The starting design was an 80-residue minibinder, modelled with its second helix lying against the target, a YopX protein domain-containing protein from Bacteroidota. All structures and effects on binding were computed, not measured.

Target sequence: MEKFTVKIKKVDWIDKGNPEAEVLFEVNGIELWAFCHPCDFTEDEIADVCFNIVDEKIIESIFWDENKEKKKKIVPAKNYRCQYYCYGQLIGIHPVKIDCGRVVFDYGDWINDERAIGSFVYFVIARLDVSRIKTPTKH

Starting binder sequence: MKVPPLDPSMSKSEGVEIMTDAVEKYAKENDFGDPSGIRKYLRLQFIKHKFKKAKSLSEVQKVAEVFQEKVDKFEKEKEQ

Along that helix, binder F46 sat among the target's aromatic F63, W64, Y107 and W110, with L42 against target I111 and A116. Binder Q45 and H49 also met target W110. Around them, binder I38 touched target R115, R39 touched target E66, and Y41 hydrogen-bonded to the backbone of target N112 and D113. Binder R43 and K50 formed salt bridges with target D65 and D55, respectively. Each change below refers to the binder, and each mutant was built on the running best, initially this design.

Following F32->L, Q45->Y, F46->L and K70->N, predicted binding was reduced. No reliable pose emerged, so new contacts could not be read. Binder F32 and K70 had only grazed the target, making the lost ring at 46 or the added bulk beside target W110 likelier causes.

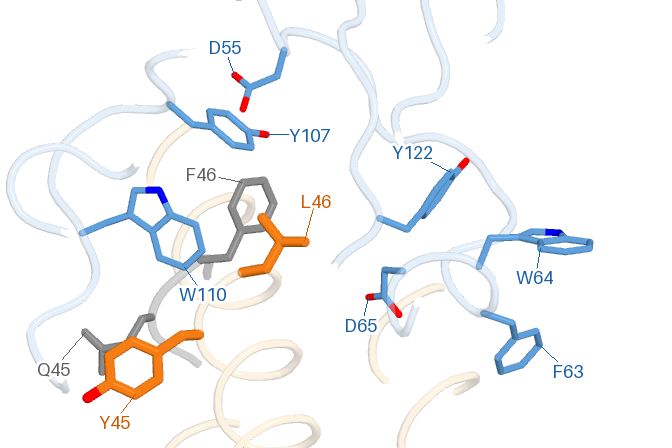
F46->L and Q45->Y near target F63, W64, Y107 and W110, with old side chains in gray, new ones in orange and target residues in blue. Here and below, any dashes link polar atoms that lie close in one sampled model; only those that persist from model to model count as bonds in the text.

For the mutant with F32->Y, L42->E, F46->M and K53->R, we would expect weaker binding than the running best's. Its placement was uncertain. Glutamate brought a charge to the position facing nonpolar target I111 and A116, while methionine replaced a flat ring with a flexible chain, and either could have been costly.

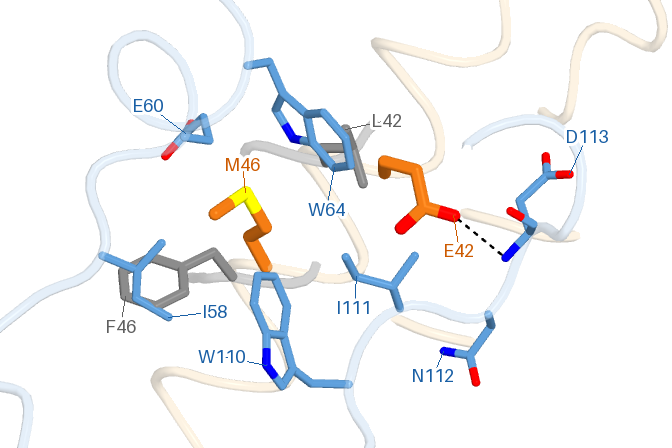
F46->M and L42->E near target W64, W110 and I111.

Seemingly, the mutant carrying Y41->F, R43->Y, H49->F and K70->R had lower predicted affinity. The model could not dock it with confidence. It lacked both the tyrosine hydroxyl at 41, a hydrogen-bonding group, and the charge that had paired with target D65, but neither loss was tested alone.

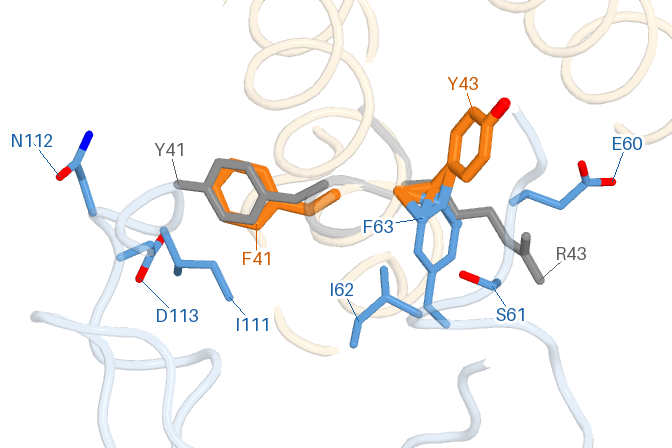
R43->Y and Y41->F near target F63, N112 and D113.

The mutant combining R39->D, F46->V and V66->P probably bound less strongly, by prediction, and had no dependable pose. Aspartate put an acid where arginine had met acidic target E66, valine offered the target's aromatic cluster little surface, and proline may have disrupted the binder's third helix.

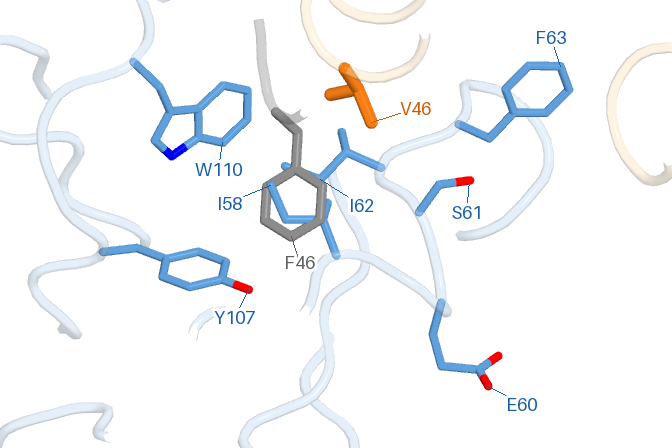
F46->V near target F63, Y107 and W110.

The substitutions R39->S, L42->Y and V66->Q reduced computed affinity, again leaving the complex poorly defined. Tyrosine may have been too large for the space by target I111 and A116. The mutant also shortened the side chain facing target E66 and put a polar one where valine had touched target I59.

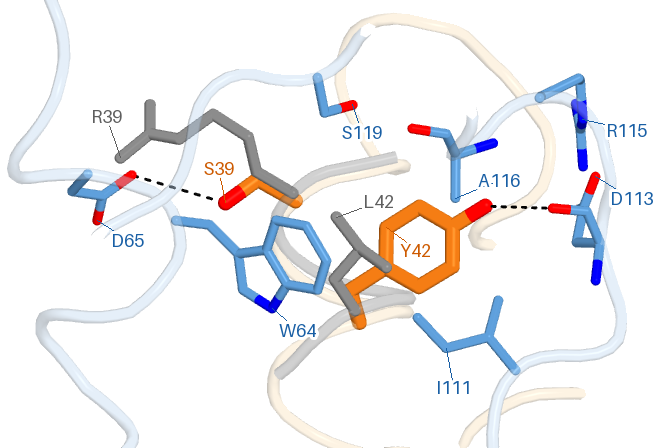
L42->Y and R39->S near target D65, I111 and A116.

When L42->H, H49->F and K53->R were assessed, the binder underperformed the running best in the model. No convincing arrangement was found. Binder K53 had scarcely reached target D55, so suspicion fell on the polar ring at the hydrophobic position 42 or on the larger ring beside target W110.

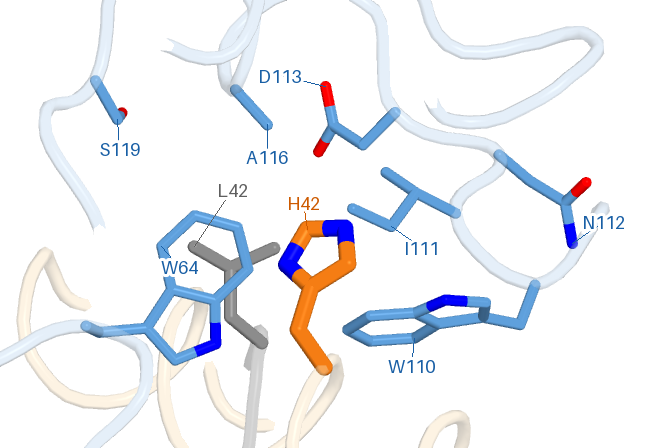
L42->H near target W110, I111 and A116.

After F32->Q, I38->V and Q45->D, modelled binding was reduced, with no trustworthy pose. The first two changes trimmed nonpolar surface near target R115. The third set a short, charged side chain where glutamine had lain against target W110, plausibly a poor partner for an indole ring.

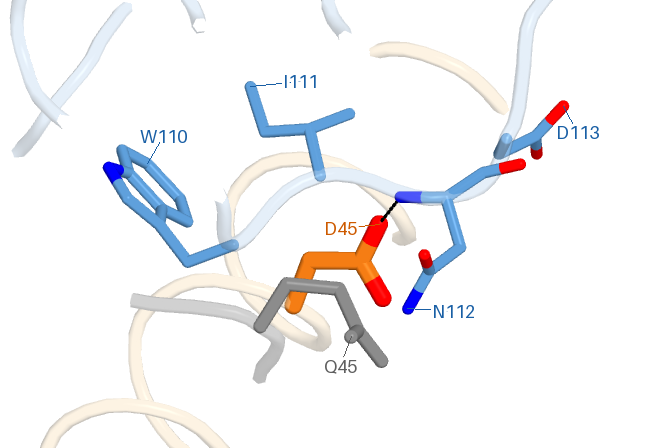
Q45->D near target W110 and D113.

With F46->V, H49->W and K50->H, we would expect weaker binding than the running best's. The binding mode was unresolved. Besides shrinking position 46 and enlarging 49, this mutant gave up the lysine that held target D55 by a salt bridge and a backbone hydrogen bond. Histidine, shorter and mostly neutral, would be unlikely to do both.

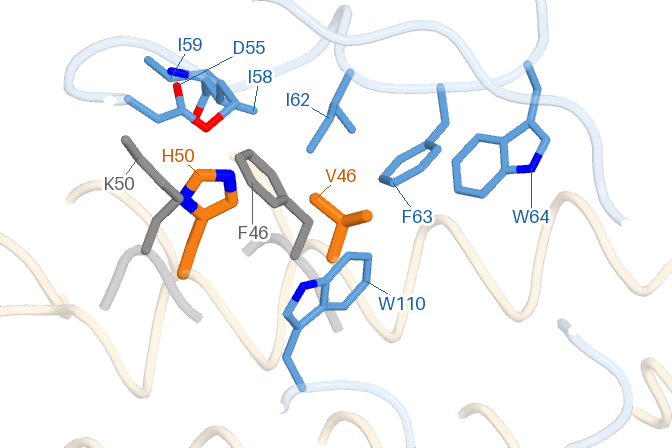
F46->V and K50->H near target D55, F63 and W110.

Predicted affinity also appeared lower for Q45->L, F46->I and K50->R, and the binder could not be placed reliably. Arginine kept the charge that had faced target D55, and isoleucine kept position 46 hydrophobic, suggesting that shape mattered as well as general chemical character.

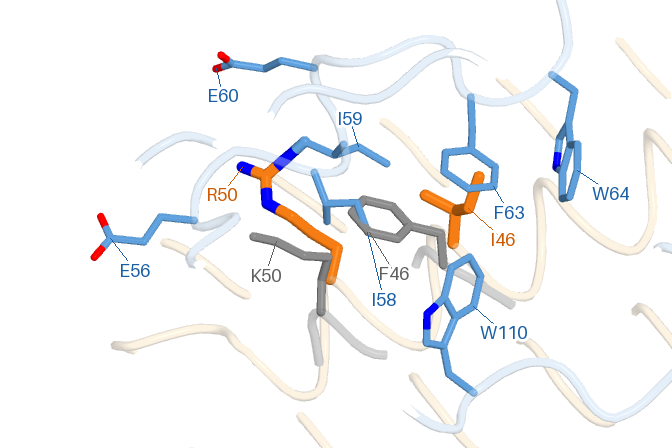
F46->I and K50->R near target F63, W64 and W110.

The R39->Q mutant probably bound more strongly, according to the model. Glutamine kept the contact with target E66 and added a hydrogen bond to the backbone of target F120. Arginine had formed no salt bridge with that glutamate, so its charge was perhaps worth less than a well-placed amide. The change was carried forward.

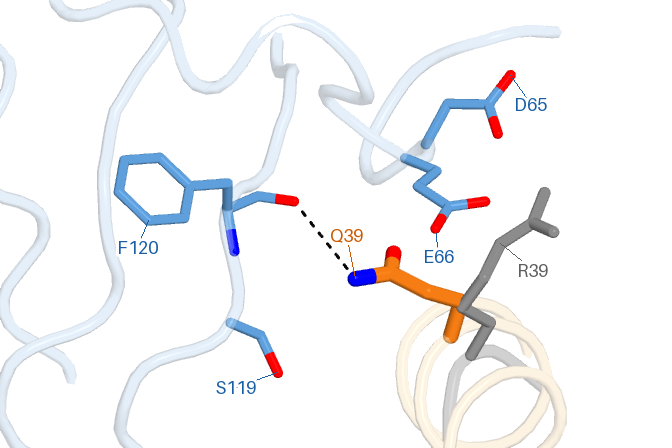
R39->Q near target E66 and F120.

Together, L42->F, V66->A and K70->V reduced predicted affinity. Phenylalanine reached beyond target I111 and A116 to W64, D113 and R115, but the pose shifted. Binder Q39 lost target E66 and its hydrogen bond to F120, and binder I38 left target A116. New contacts, including a salt bridge from binder K73 to target D65, apparently did not compensate. The ring may have displaced the helix, although the two smaller side chains could have contributed.

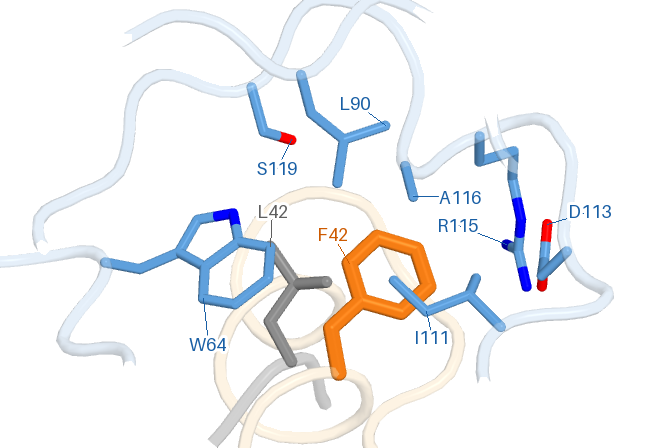
L42->F near target W64, I111, R115 and A116.

Assessed alone, F46->Q fell far below the running best in computed binding. No credible pose remained. Because nothing else had changed, this tied a large loss directly to position 46, where a polar amide presumably could not replace a ring nestled among target F63, W64, Y107 and W110.

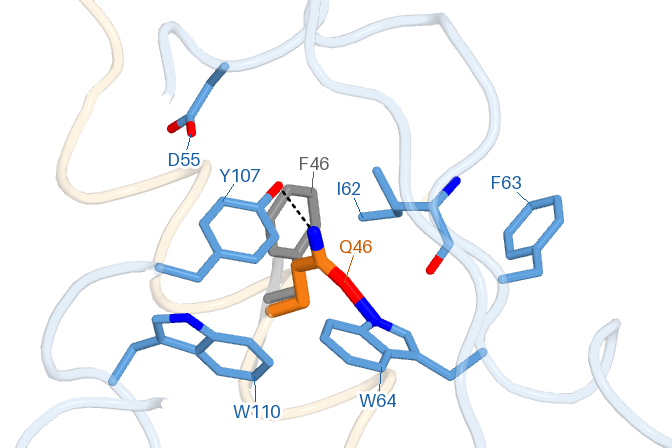
F46->Q near target F63, W64, Y107 and W110.

Following Q39->K, L42->F, K50->Y and E59->R, predicted binding was sharply reduced, and the docking was uncertain. The mutant had lost the amide that bonded to target F120 and the lysine that paired with target D55, while again carrying a ring at 42. Their separate costs could not be distinguished.

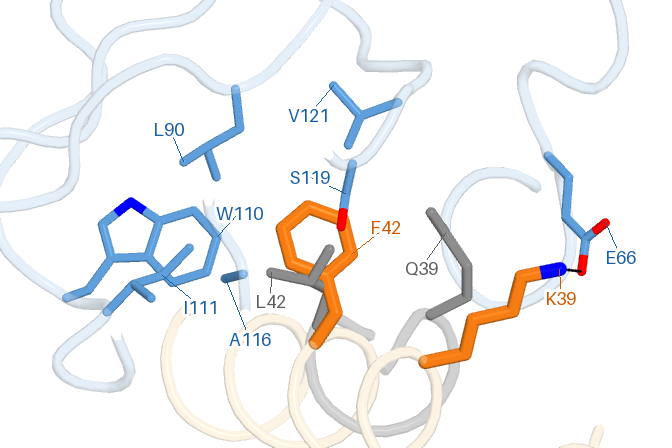
L42->F and Q39->K near target E66, I111 and A116.

For G33->A, F46->L and H49->N, we would expect much weaker binding than the running best's. Leucine still touched target W64 and W110 but no longer reached F63 or Y107, and binder L42 lost target A116. Binder A33 still brushed target R115, and N49 retained target W110. Incomplete filling of the aromatic cluster was the likeliest explanation.

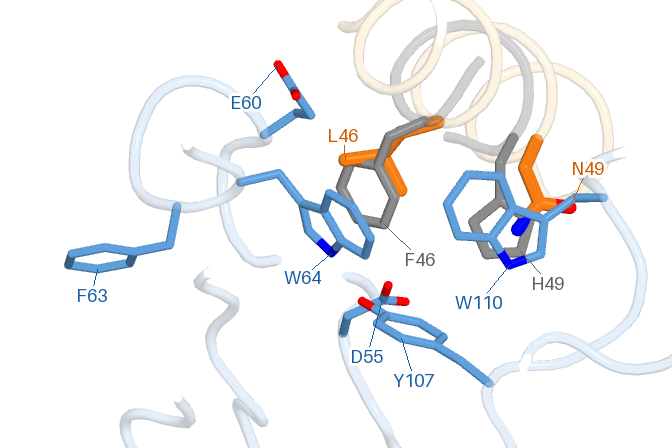
F46->L and H49->N near target F63, W64, Y107 and W110.

The mutant with L42->I, R43->W and H49->N appeared to have higher computed affinity. Isoleucine kept target I111 and A116 and additionally reached W110, perhaps fitting better through its different branching. Tryptophan stayed against target W64 without the salt bridge to D65, showing that this bridge was dispensable here, and asparagine stayed on target W110. All three changes were carried forward, with the credit undivided.

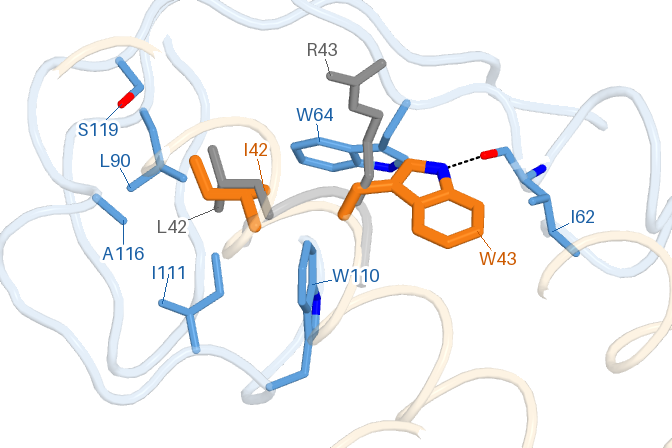
L42->I and R43->W near target W64, W110, I111 and A116.

The mutant with Q39->R, I42->L and W43->R was predicted to bind far less strongly and lacked a well-defined pose. These reversions left the starting design with only H49->N. Asparagine at 49 therefore could not sustain the gains alone, which evidently depended on the residues at 39, 42 and 43 as a group.

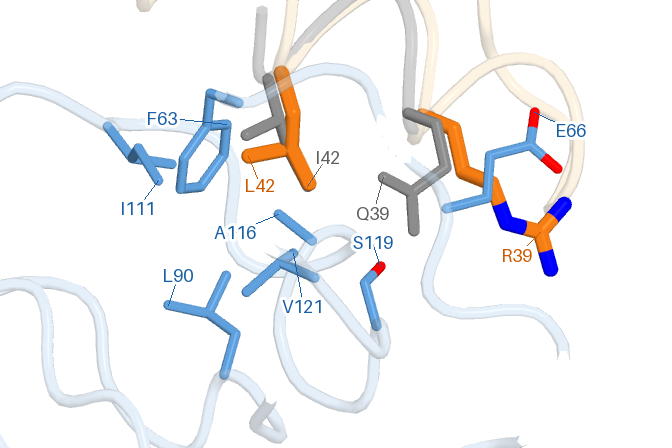
I42->L and Q39->R near target E66, I111 and A116.

The substitutions D34->A, W43->Q, E59->Q and E75->D enhanced predicted affinity. Binder Q43 touched target D65 as well as W64, so a large ring was unnecessary there. Binder Q59 gained target I58, A34 grazed target R115, and D75 stayed clear of the interface. Elsewhere, binder K50 and V66 met target F63, and K70 hydrogen-bonded to the backbone of target W64, although F46 lost target I62. Removing two acids may have eased the approach to an acidic surface, but no change was isolated. All four were kept.

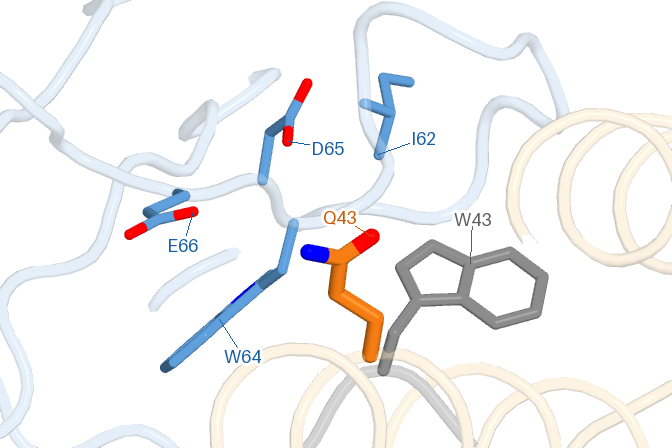
W43->Q near target W64, D65 and E66.

When D31->G, F32->Y and E69->A were assessed, the binder performed about like the running best in the model. None of these positions held a steady contact with the target before or after, consistent with the neutral result. The changes were not retained.

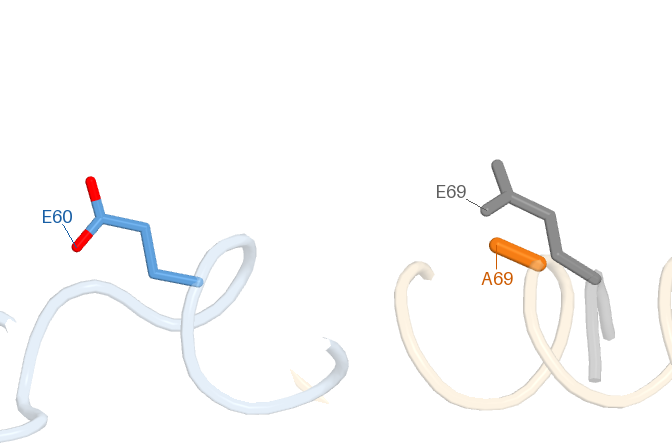
E69->A near target E60.

The best design overall thus carried D34->A, R39->Q, L42->I, R43->Q, H49->N, E59->Q and E75->D. It had a confidently modelled interface and far better predicted binding than the start.

Final binder sequence: MKVPPLDPSMSKSEGVEIMTDAVEKYAKENDFGAPSGIQKYIQLQFIKNKFKKAKSLSQVQKVAEVFQEKVDKFDKEKEQ

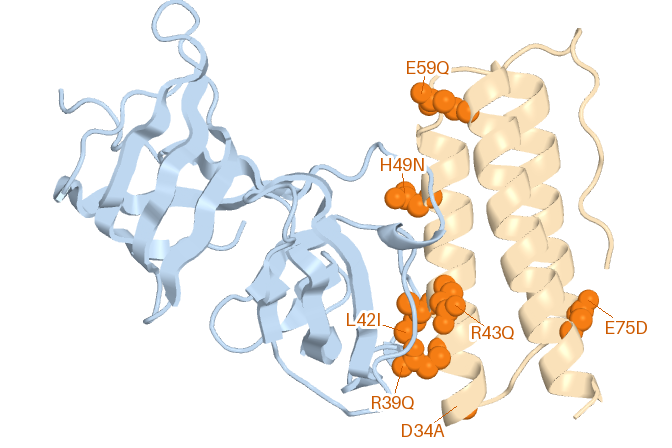
The final complex, with the target in pale blue, the binder in pale orange and side chains differing from the start as orange spheres.

The predictions favored a hydrophobic center on the binder's second helix: phenylalanine at 46, within target F63, W64, Y107 and W110, and isoleucine at 42, against target W64, W110, I111 and A116. Around it they favored neutral amides, most clearly glutamine at 39 for the backbone of target F120. The support for Q43, N49 and the third helix's Q59 came only from combined changes. The best design also retained I38, Y41 and Q45 along the helix, and lysines at 50, 70 and 73 facing target D55, the W64 backbone and D65, respectively. The clearest thing to avoid was replacing F46, since every mutant that did so fared worse. Charged or ring-bearing residues at 42 and replacement of K50 were also disfavored, though always alongside other changes.